The target was an HTH domain-containing protein from Bacillota, possibly a single domain of it.

Target sequence: MISLTKRQMDILKQLLGQADYINVKQLAELYEVSERTIRYDLDFIESFLKEYDVTLIRKPGKGIYVRVK

Starting nanobody (VHH), numbered sequentially along the chain: QVQLQESGGGLVMTGGSLRLSCAVSGRTSGILAMAWFRQAPGKEREFVSGMNFLDSTTYSADSVKDRFTISRDKTKNTVYLQMNSLKPEDTAVYYCAAKRLGFIDSREKFNSADYWGQGTQVTVSS

Backbone model:
């Protein structure tokens, strides 16, 4: 069972509230962490979402969003 | 397709209790939030109580928050509404609603629910 940190859950809630891509750089600035840290967070979020059949999609050069598998 | 089936409605005296059930079937992938709404005769459909599946947070309308409790049985794919201390003002058709990739905040907005049940009548008599 994957547990998310508060930051990771907040990022996921933001992804669910968005109709379009969210930028990794924007997330790094918002939470005052490195982009590498955000990419780690997204890996954990992706694993967490598998239980719900939700896919995290990463578009090079654009950003990330979620969709139903 | 997702199907929502409510049950547990009926006639009850003021001060009584009822437990509504909403059975969820079909393609349930990505359903992350569910809620109960109600519609009394001549009134608009209103939010009653909702649950986010990701973090188990719940929200209820102020008029019911101390009396109604939403819960979930994941093993039965069923969401419940426990209604205590019922009042005549609670008389309504109660609807179950579900949303894919949805999250309920404190504003109780579920404006674009993807799926609705047919409703179950709750009647509270004096």
């Amino acid at each position: 069972m994957i547990s998310l940190t508060k930051r990771q859950m907040d990022i996921l809630k933001q992804l669910l509230g968005q109709a379009d891509y969210i930028n990794v750089k924007q997330l790094a600035e918002l939470y005052e962490v490195s982009e590498r840290t955000i990419r780690y967070d997204l890996d954990f979020i992706e694993s967490f979402l598998k239980e719900y059949d939700v896919t995290l999609i990463r578009k090079p050069g654009k950003g990330i969003y979620v969709r139903v598998k | 397709q997702v199907q929502l089936q409510e049950s547990g409605g009926g006639l009850v005296m003021t001060g009584g209790s009822l437990r509504l059930s909403c059975a969820v079937s079909g393609r349930t992938s990505g359903i992350l939030a569910m809620a109960w709404f109600r519609q009394a005769p001549g009134k608009e459909r209103e939010f009653v109580s909702g649950m986010n599946f990701l973090d188990s947070t719940t929200y209820s309308a102020d008029s019911v928050k101390d009396r109604f409790t939403i819960s979930r049985d994941k093993t039965k794919n069923t969401v419940y509404l426990q209604m205590n201390s019922l009042k005549p003002e609670d008389t309504a058709v109660y609807y179950c609603a579900a949303k894919r990739l949805g999250f309920i905040d404190s504003r109780e907005k579920f404006n674009s629910a993807d799926y609705w049940g047919q409703g179950t009548q709750v009647t509270v008599s004096s």

All structures and outcomes described here came from computation, and none was measured.

The first variant, L101G, seemed to hurt predicted binding relative to the starting design, which remained the current lead. L101, in the binder's CDR3, had rested against L16, V54, V66, R67 and V68 of the target. Glycine has no side chain to cover that largely nonpolar patch, and the variant could not be placed on the target with confidence.

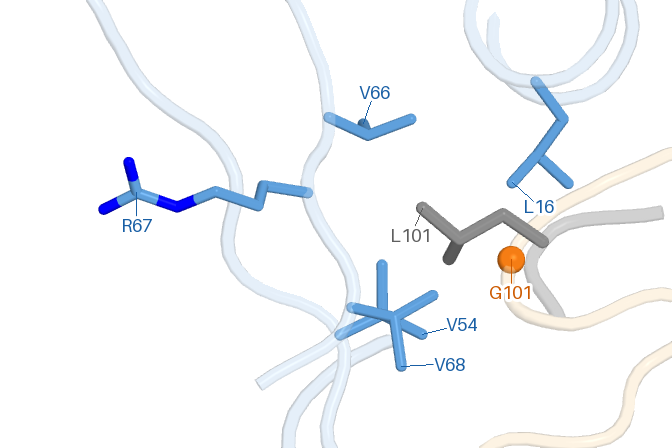
L101G beside target L16, V54, V66, R67 and V68, with the old side chain gray, the new one orange and target residues blue, as in all close-ups. Only one of the repeated predictions is pictured each time, with dashes for its possible hydrogen bonds; some don't hold up in repeat predictions, and the text doesn't count them.

The binder bearing K109Q was predicted to stick better and became the current lead. Neither residue at this CDR3 position touched the target steadily, so the effect was presumably indirect. Elsewhere, binder F53 gained a backbone hydrogen bond to target Y52, binder F103 reached target M9, and binder D105 replaced D55 as the salt-bridge partner of target K13. Binder L101 lost touch with target V66 and R67.

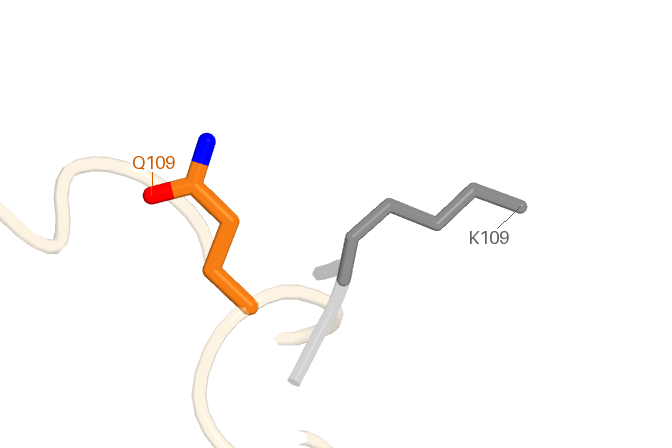
K109Q, with no target residue near enough to be drawn.

Carrying F53Y, the nanobody was predicted to be a weaker binder than the current lead. This CDR2 residue kept its backbone hydrogen bond to target Y52 and now also leaned on that residue, but binder F103 lost target M9. The added hydroxyl may have shifted the loops, trading one contact for a less useful one.

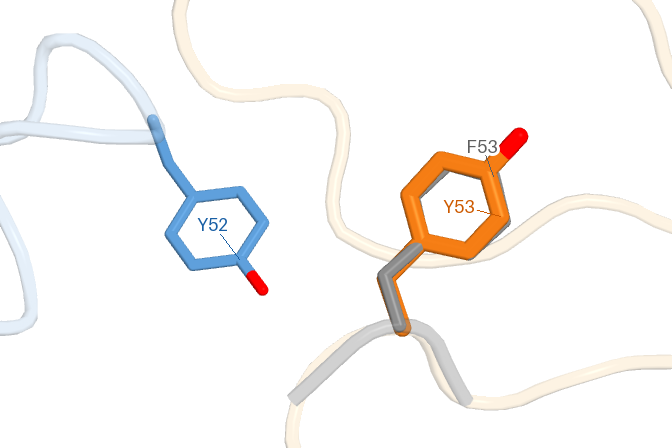
F53Y beside target Y52.

Upon G102A, the modelled complex formed more readily, and the replacement joined K109Q in the current lead. Both glycine and alanine only grazed target L16, so contacts did not explain the gain. Alanine restricts the backbone and may have steadied CDR3 between L101 and F103.

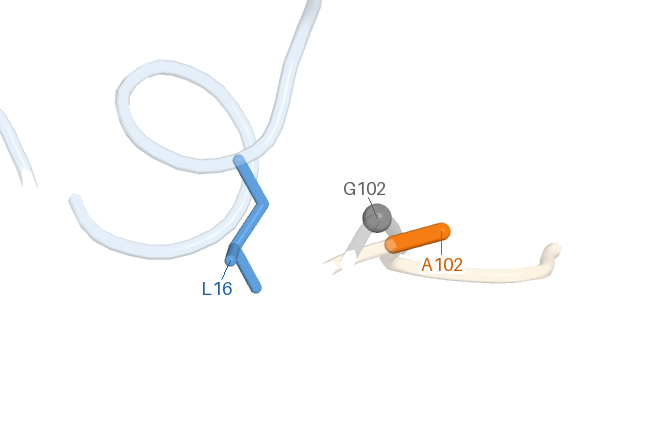
G102A beside target L16.

Under S29A, the predicted interaction was about unaffected, and the current lead kept its serine. In CDR1, S29 had both touched and hydrogen-bonded to D53, in a loop of the target. Alanine kept the touch without the bond, suggesting that the hydroxyl contributed little.

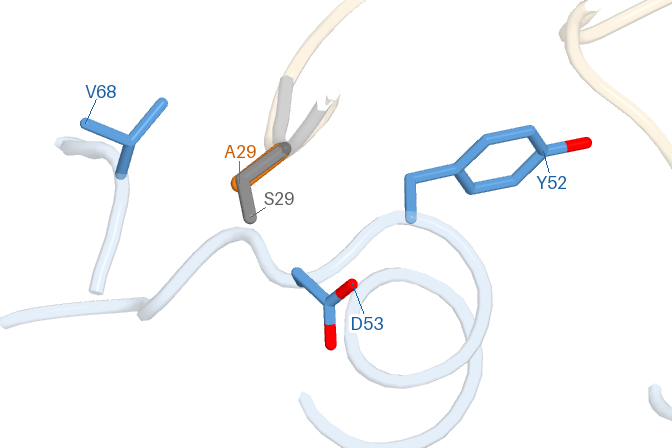
S29A with target Y52, D53 and V68.

G30D appeared to hurt predicted binding badly. G30, in CDR1, had formed a hydrogen bond from its own backbone to that of target Y52, and with aspartate no reliable binding position emerged. So close an approach probably left little room for a side chain, and a negative charge near target D53 could have added to the cost.

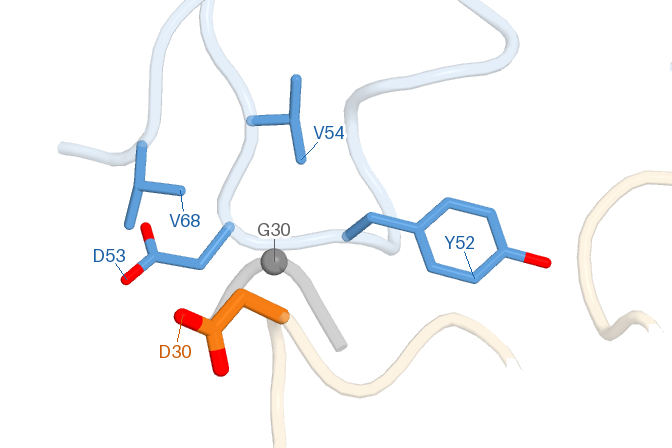
G30D with target Y52, D53, V54 and V68.

The binder bearing L32I was expected to stick far worse than the current lead. L32, in CDR1, had spanned the target's helical residues L16 and Y52. Isoleucine touched only Y52, and binder L54 also lost target L12. Isoleucine is as nonpolar as leucine but branches closer to the backbone, so shape and reach seemed to matter here.

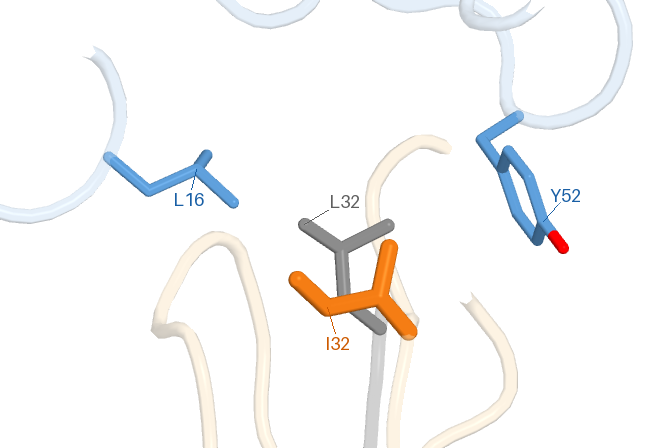
L32I with target L16 and Y52.

Carrying F103Q/D105W, the nanobody was predicted to be a much weaker binder. In CDR3, F103 had lain across target M9, K13 and L16, while D105 paired with the charge of K13. The variant gave up both the aromatic cover and the acid, and its placement was uncertain. The two replacements could not be judged separately.

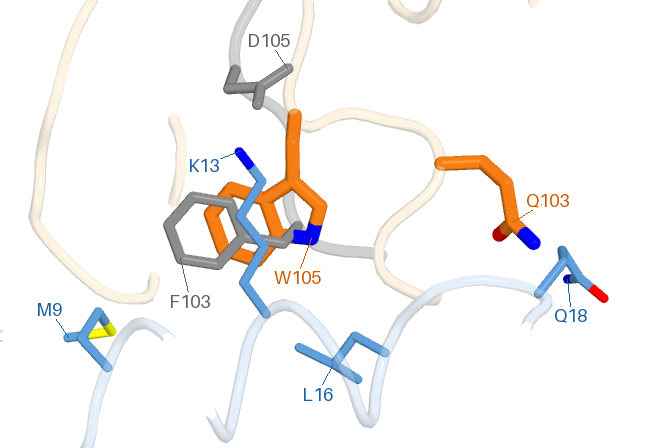
F103Q/D105W laid onto the earlier design's pose, with target M9, K13, L16 and Q18.

Upon L32A, the modelled complex formed much less readily. Alanine still touched target Y52 but fell short of L16, and binder S29 and G30 lost their hold on target D53 and Y52. Binder D55 picked up contact and a salt bridge with target K13, and binder L101 met target L16, without making up the loss. The larger side chain had probably helped to seat CDR1 as a whole.

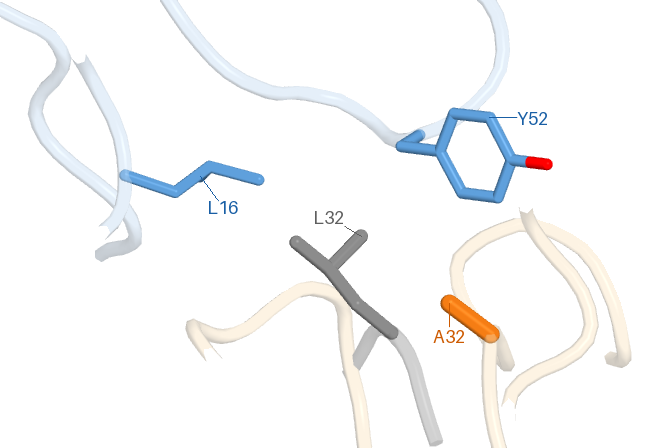
L32A with target L16 and Y52.

Under G30F, the predicted interaction was strongly disfavoured. Where glycine had bonded to the backbone of target Y52, phenylalanine left no dependable model of the complex. An uncharged residue thus fared poorly too, pointing to crowding or backbone geometry more than to charge.

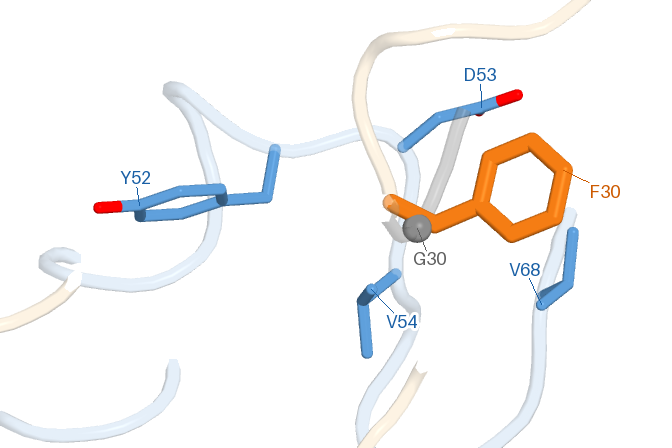
G30F with target Y52, D53, V54 and V68.

L32P seemed very harmful to predicted binding. Leucine's contacts with target L16 and Y52 gave way to an uncertain placement. Proline is short, lacks a backbone NH and constrains the chain, so it may have both removed the reach to L16 and distorted CDR1.

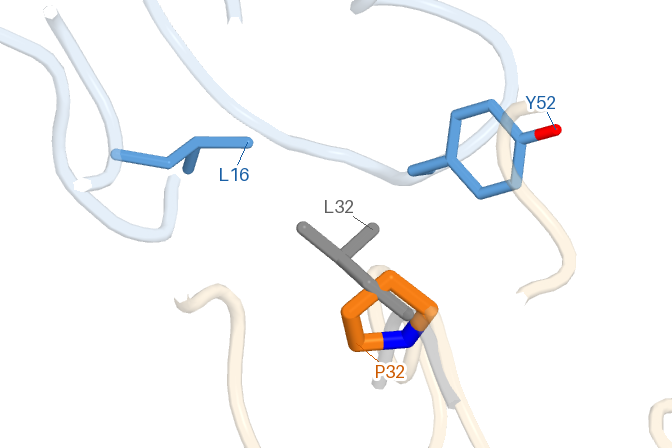
L32P laid onto the earlier design's pose, with target L16 and Y52.

The binder bearing F103W was predicted to stick worse than the current lead. Tryptophan covered the same target residues as phenylalanine, M9, K13 and L16. However, binder D105 lost its salt bridge to K13, and binder L54 lost target L12. The larger ring apparently fitted only at its neighbours' expense.

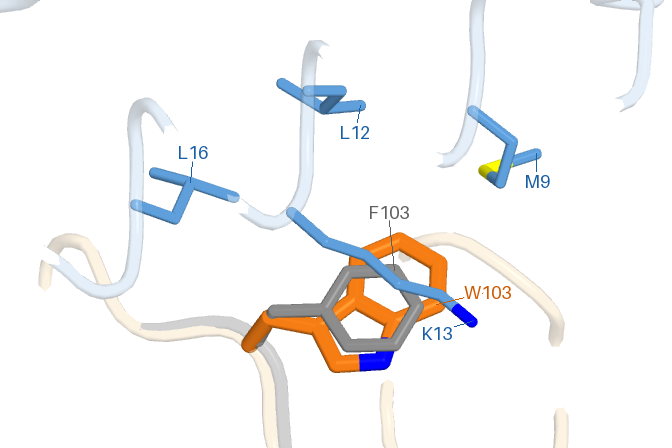
F103W with target M9, L12, K13 and L16.

Carrying L32M/R100K, the nanobody was predicted to be a stronger binder, and it became the current lead, retaining K109Q and G102A. M32 kept target L16 and Y52 and extended to V54, on a strand, as would suit a long, flexible, nonpolar side chain. In CDR3, R100 had touched target V68, whereas K100 made no lasting contact. Binder L101 gained target L16 as F103 lost it, and binder L54 lost target L12. The reach of methionine was a plausible explanation, but neither replacement was tried alone.

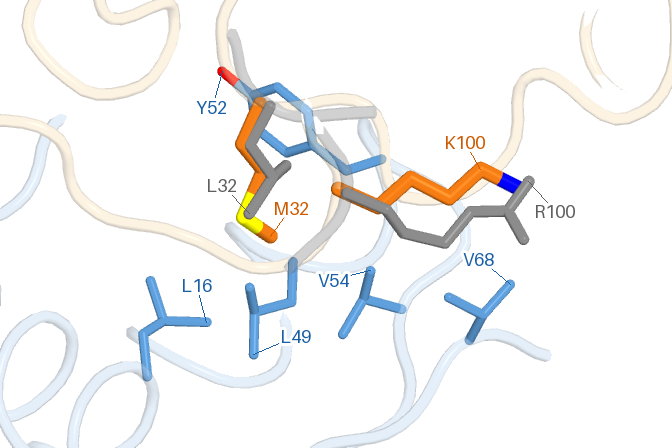
L32M/R100K with target L16, L49, Y52, V54 and V68.

Upon G30S, the modelled complex formed far less readily. Serine touched target V68, but the backbone hydrogen bond to target Y52 disappeared, as did the one from binder F53. Even a small side chain seemed enough to disturb the close fit that glycine allowed.

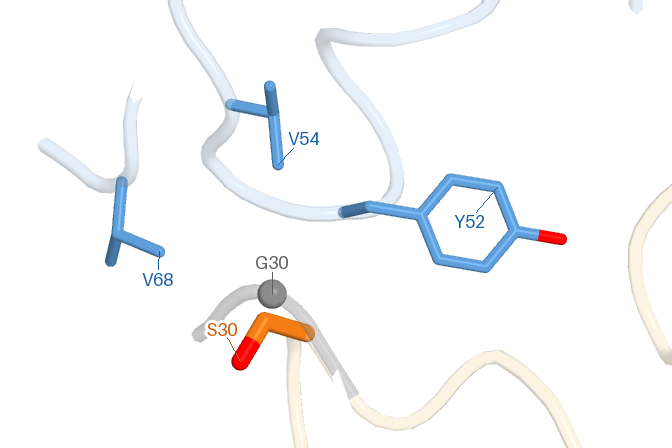
G30S with target Y52, V54 and V68.

Under F103Q/D105K, the predicted interaction was heavily disfavoured, with no trustworthy arrangement of the two proteins. F103 had covered target M9 and K13, and D105 had formed a salt bridge with K13. Glutamine offered less nonpolar surface, and lysine put a like charge where the acid had been. Either could have been responsible, and F103Q alone might have accounted for both variants that contained it.

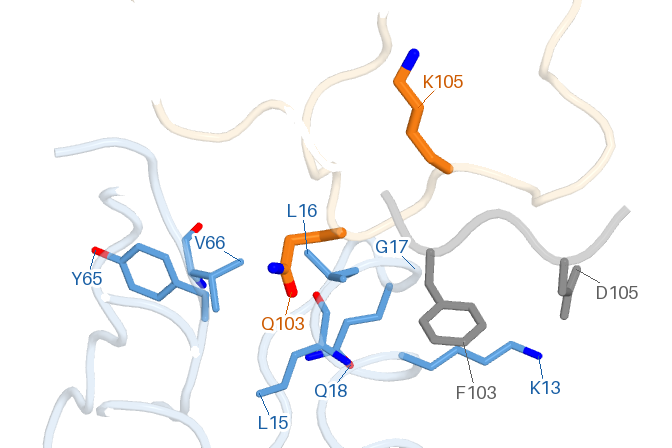
F103Q/D105K laid onto the earlier design's pose, with target residues including K13, L15, L16 and V66.

F53I/L101G appeared to damage predicted binding severely, and the binder could not be positioned reliably. F53 had supplied a backbone hydrogen bond to target Y52, and L101 had covered target L16, V54 and V68. Since L101G had already been unfavourable by itself, the result said little about isoleucine at position 53.

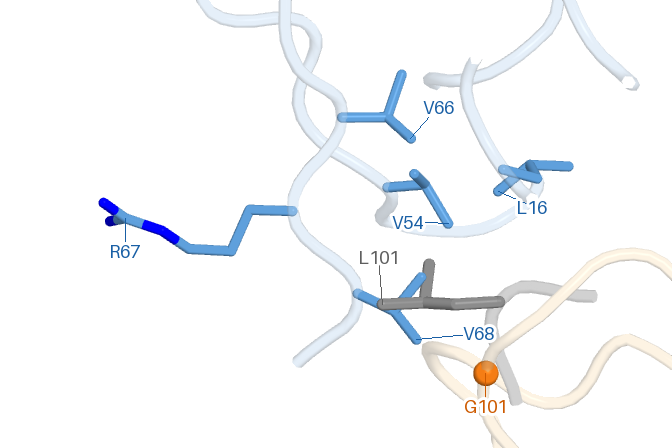
The L101G replacement of this variant, with target L16, V54, V66, R67 and V68.

The binder bearing L101G alone, now made from the current lead, was expected to stick far worse. Without leucine against target L16, V54 and V68, the placement was again uncertain. The replacements gathered since the start had evidently not made this side chain dispensable, and its removal could account for the preceding result without F53I.

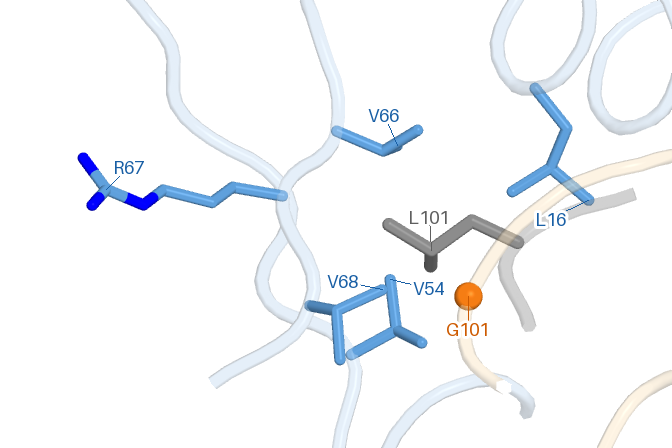
L101G with target L16, V54, V66, R67 and V68.

Carrying I31P, the nanobody was predicted to be a far weaker binder. Both residues at this CDR1 position merely brushed target Y52, but the neighbouring G30 lost its backbone hydrogen bond to it. A new salt bridge from binder R27 to target D53 and a contact between binder S29 and target Y52 did not compensate. Proline probably bent the loop out of its bonding geometry.

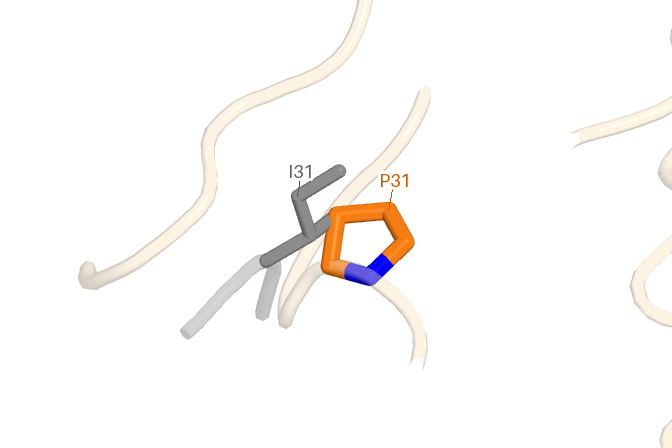
I31P, with no target residue near enough to be drawn.

Upon S29Y/L54F, the modelled complex formed much less readily, and no convincing placement was found. S29 had hydrogen-bonded to target D53, while L54, in CDR2, had nestled against target F48 and Y52. Both replacements put aromatic rings where smaller side chains had fitted, so crowding was plausible, though it could not be assigned to either site.

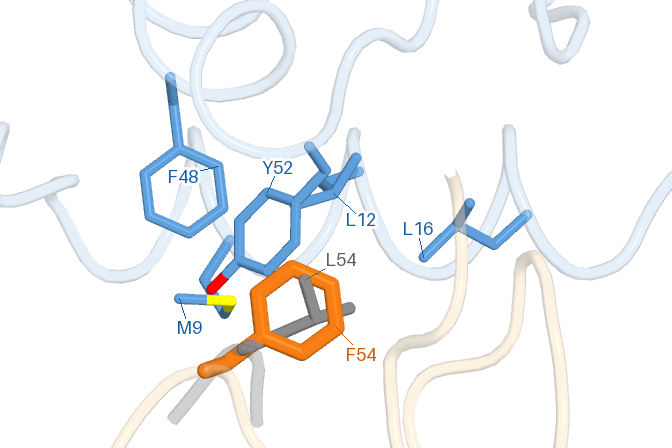
The L54F replacement of this variant, with target M9, L12, L16, F48 and Y52.

The best design overall was therefore L32M/R100K/G102A/K109Q. It was predicted to bind far better than the starting nanobody, with a confidently modelled interface.

Final sequence: QVQLQESGGGLVMTGGSLRLSCAVSGRTSGIMAMAWFRQAPGKEREFVSGMNFLDSTTYSADSVKDRFTISRDKTKNTVYLQMNSLKPEDTAVYYCAAKKLAFIDSREQFNSADYWGQGTQVTVSS

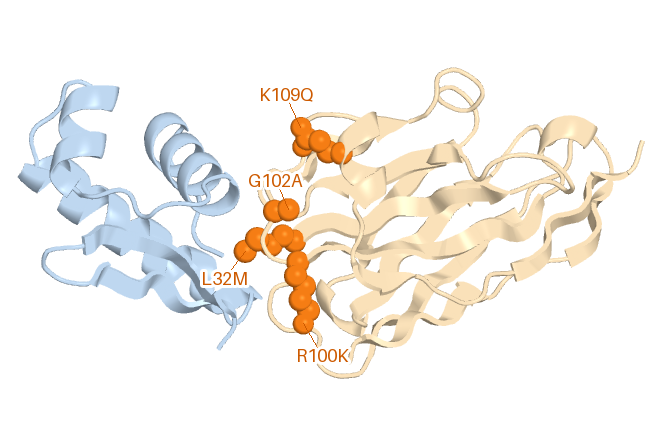
The whole final complex, with the target pale blue, the binder pale orange and the side chains that differ from the start shown as orange spheres.

Taken together, the predictions favoured a binder that covered the target's nonpolar surface with closely fitting side chains. Leucine at binder position 101 served target L16, V54 and V68. Position 32 needed a nonpolar residue able to span target L16 and Y52, either leucine or the methionine that arrived with R100K. Phenylalanine at 103 suited target M9 and K13 better than tryptophan did. Binder L54 lay against target F48 and Y52, although it was never varied alone.

Among the polar contacts, the predictions favoured preserving the backbone hydrogen bonds to target Y52, with glycine at binder position 30 and phenylalanine rather than tyrosine at 53. The best design also paired binder D105 with target K13 and framework K74 with target E51, though neither salt bridge was tested in isolation. Serine and alanine did about equally well at 29, while alanine at 102 and glutamine at 109 appeared to help indirectly.

The predictions argued against every side chain tried at 30, proline at 31, isoleucine, alanine or proline at 32, and glycine at 101. They also disfavoured replacing F103 and D105 together, or enlarging 29 and 54 together. New contacts generally did not pay when they came at the cost of the nonpolar fit or the backbone bonds to target Y52.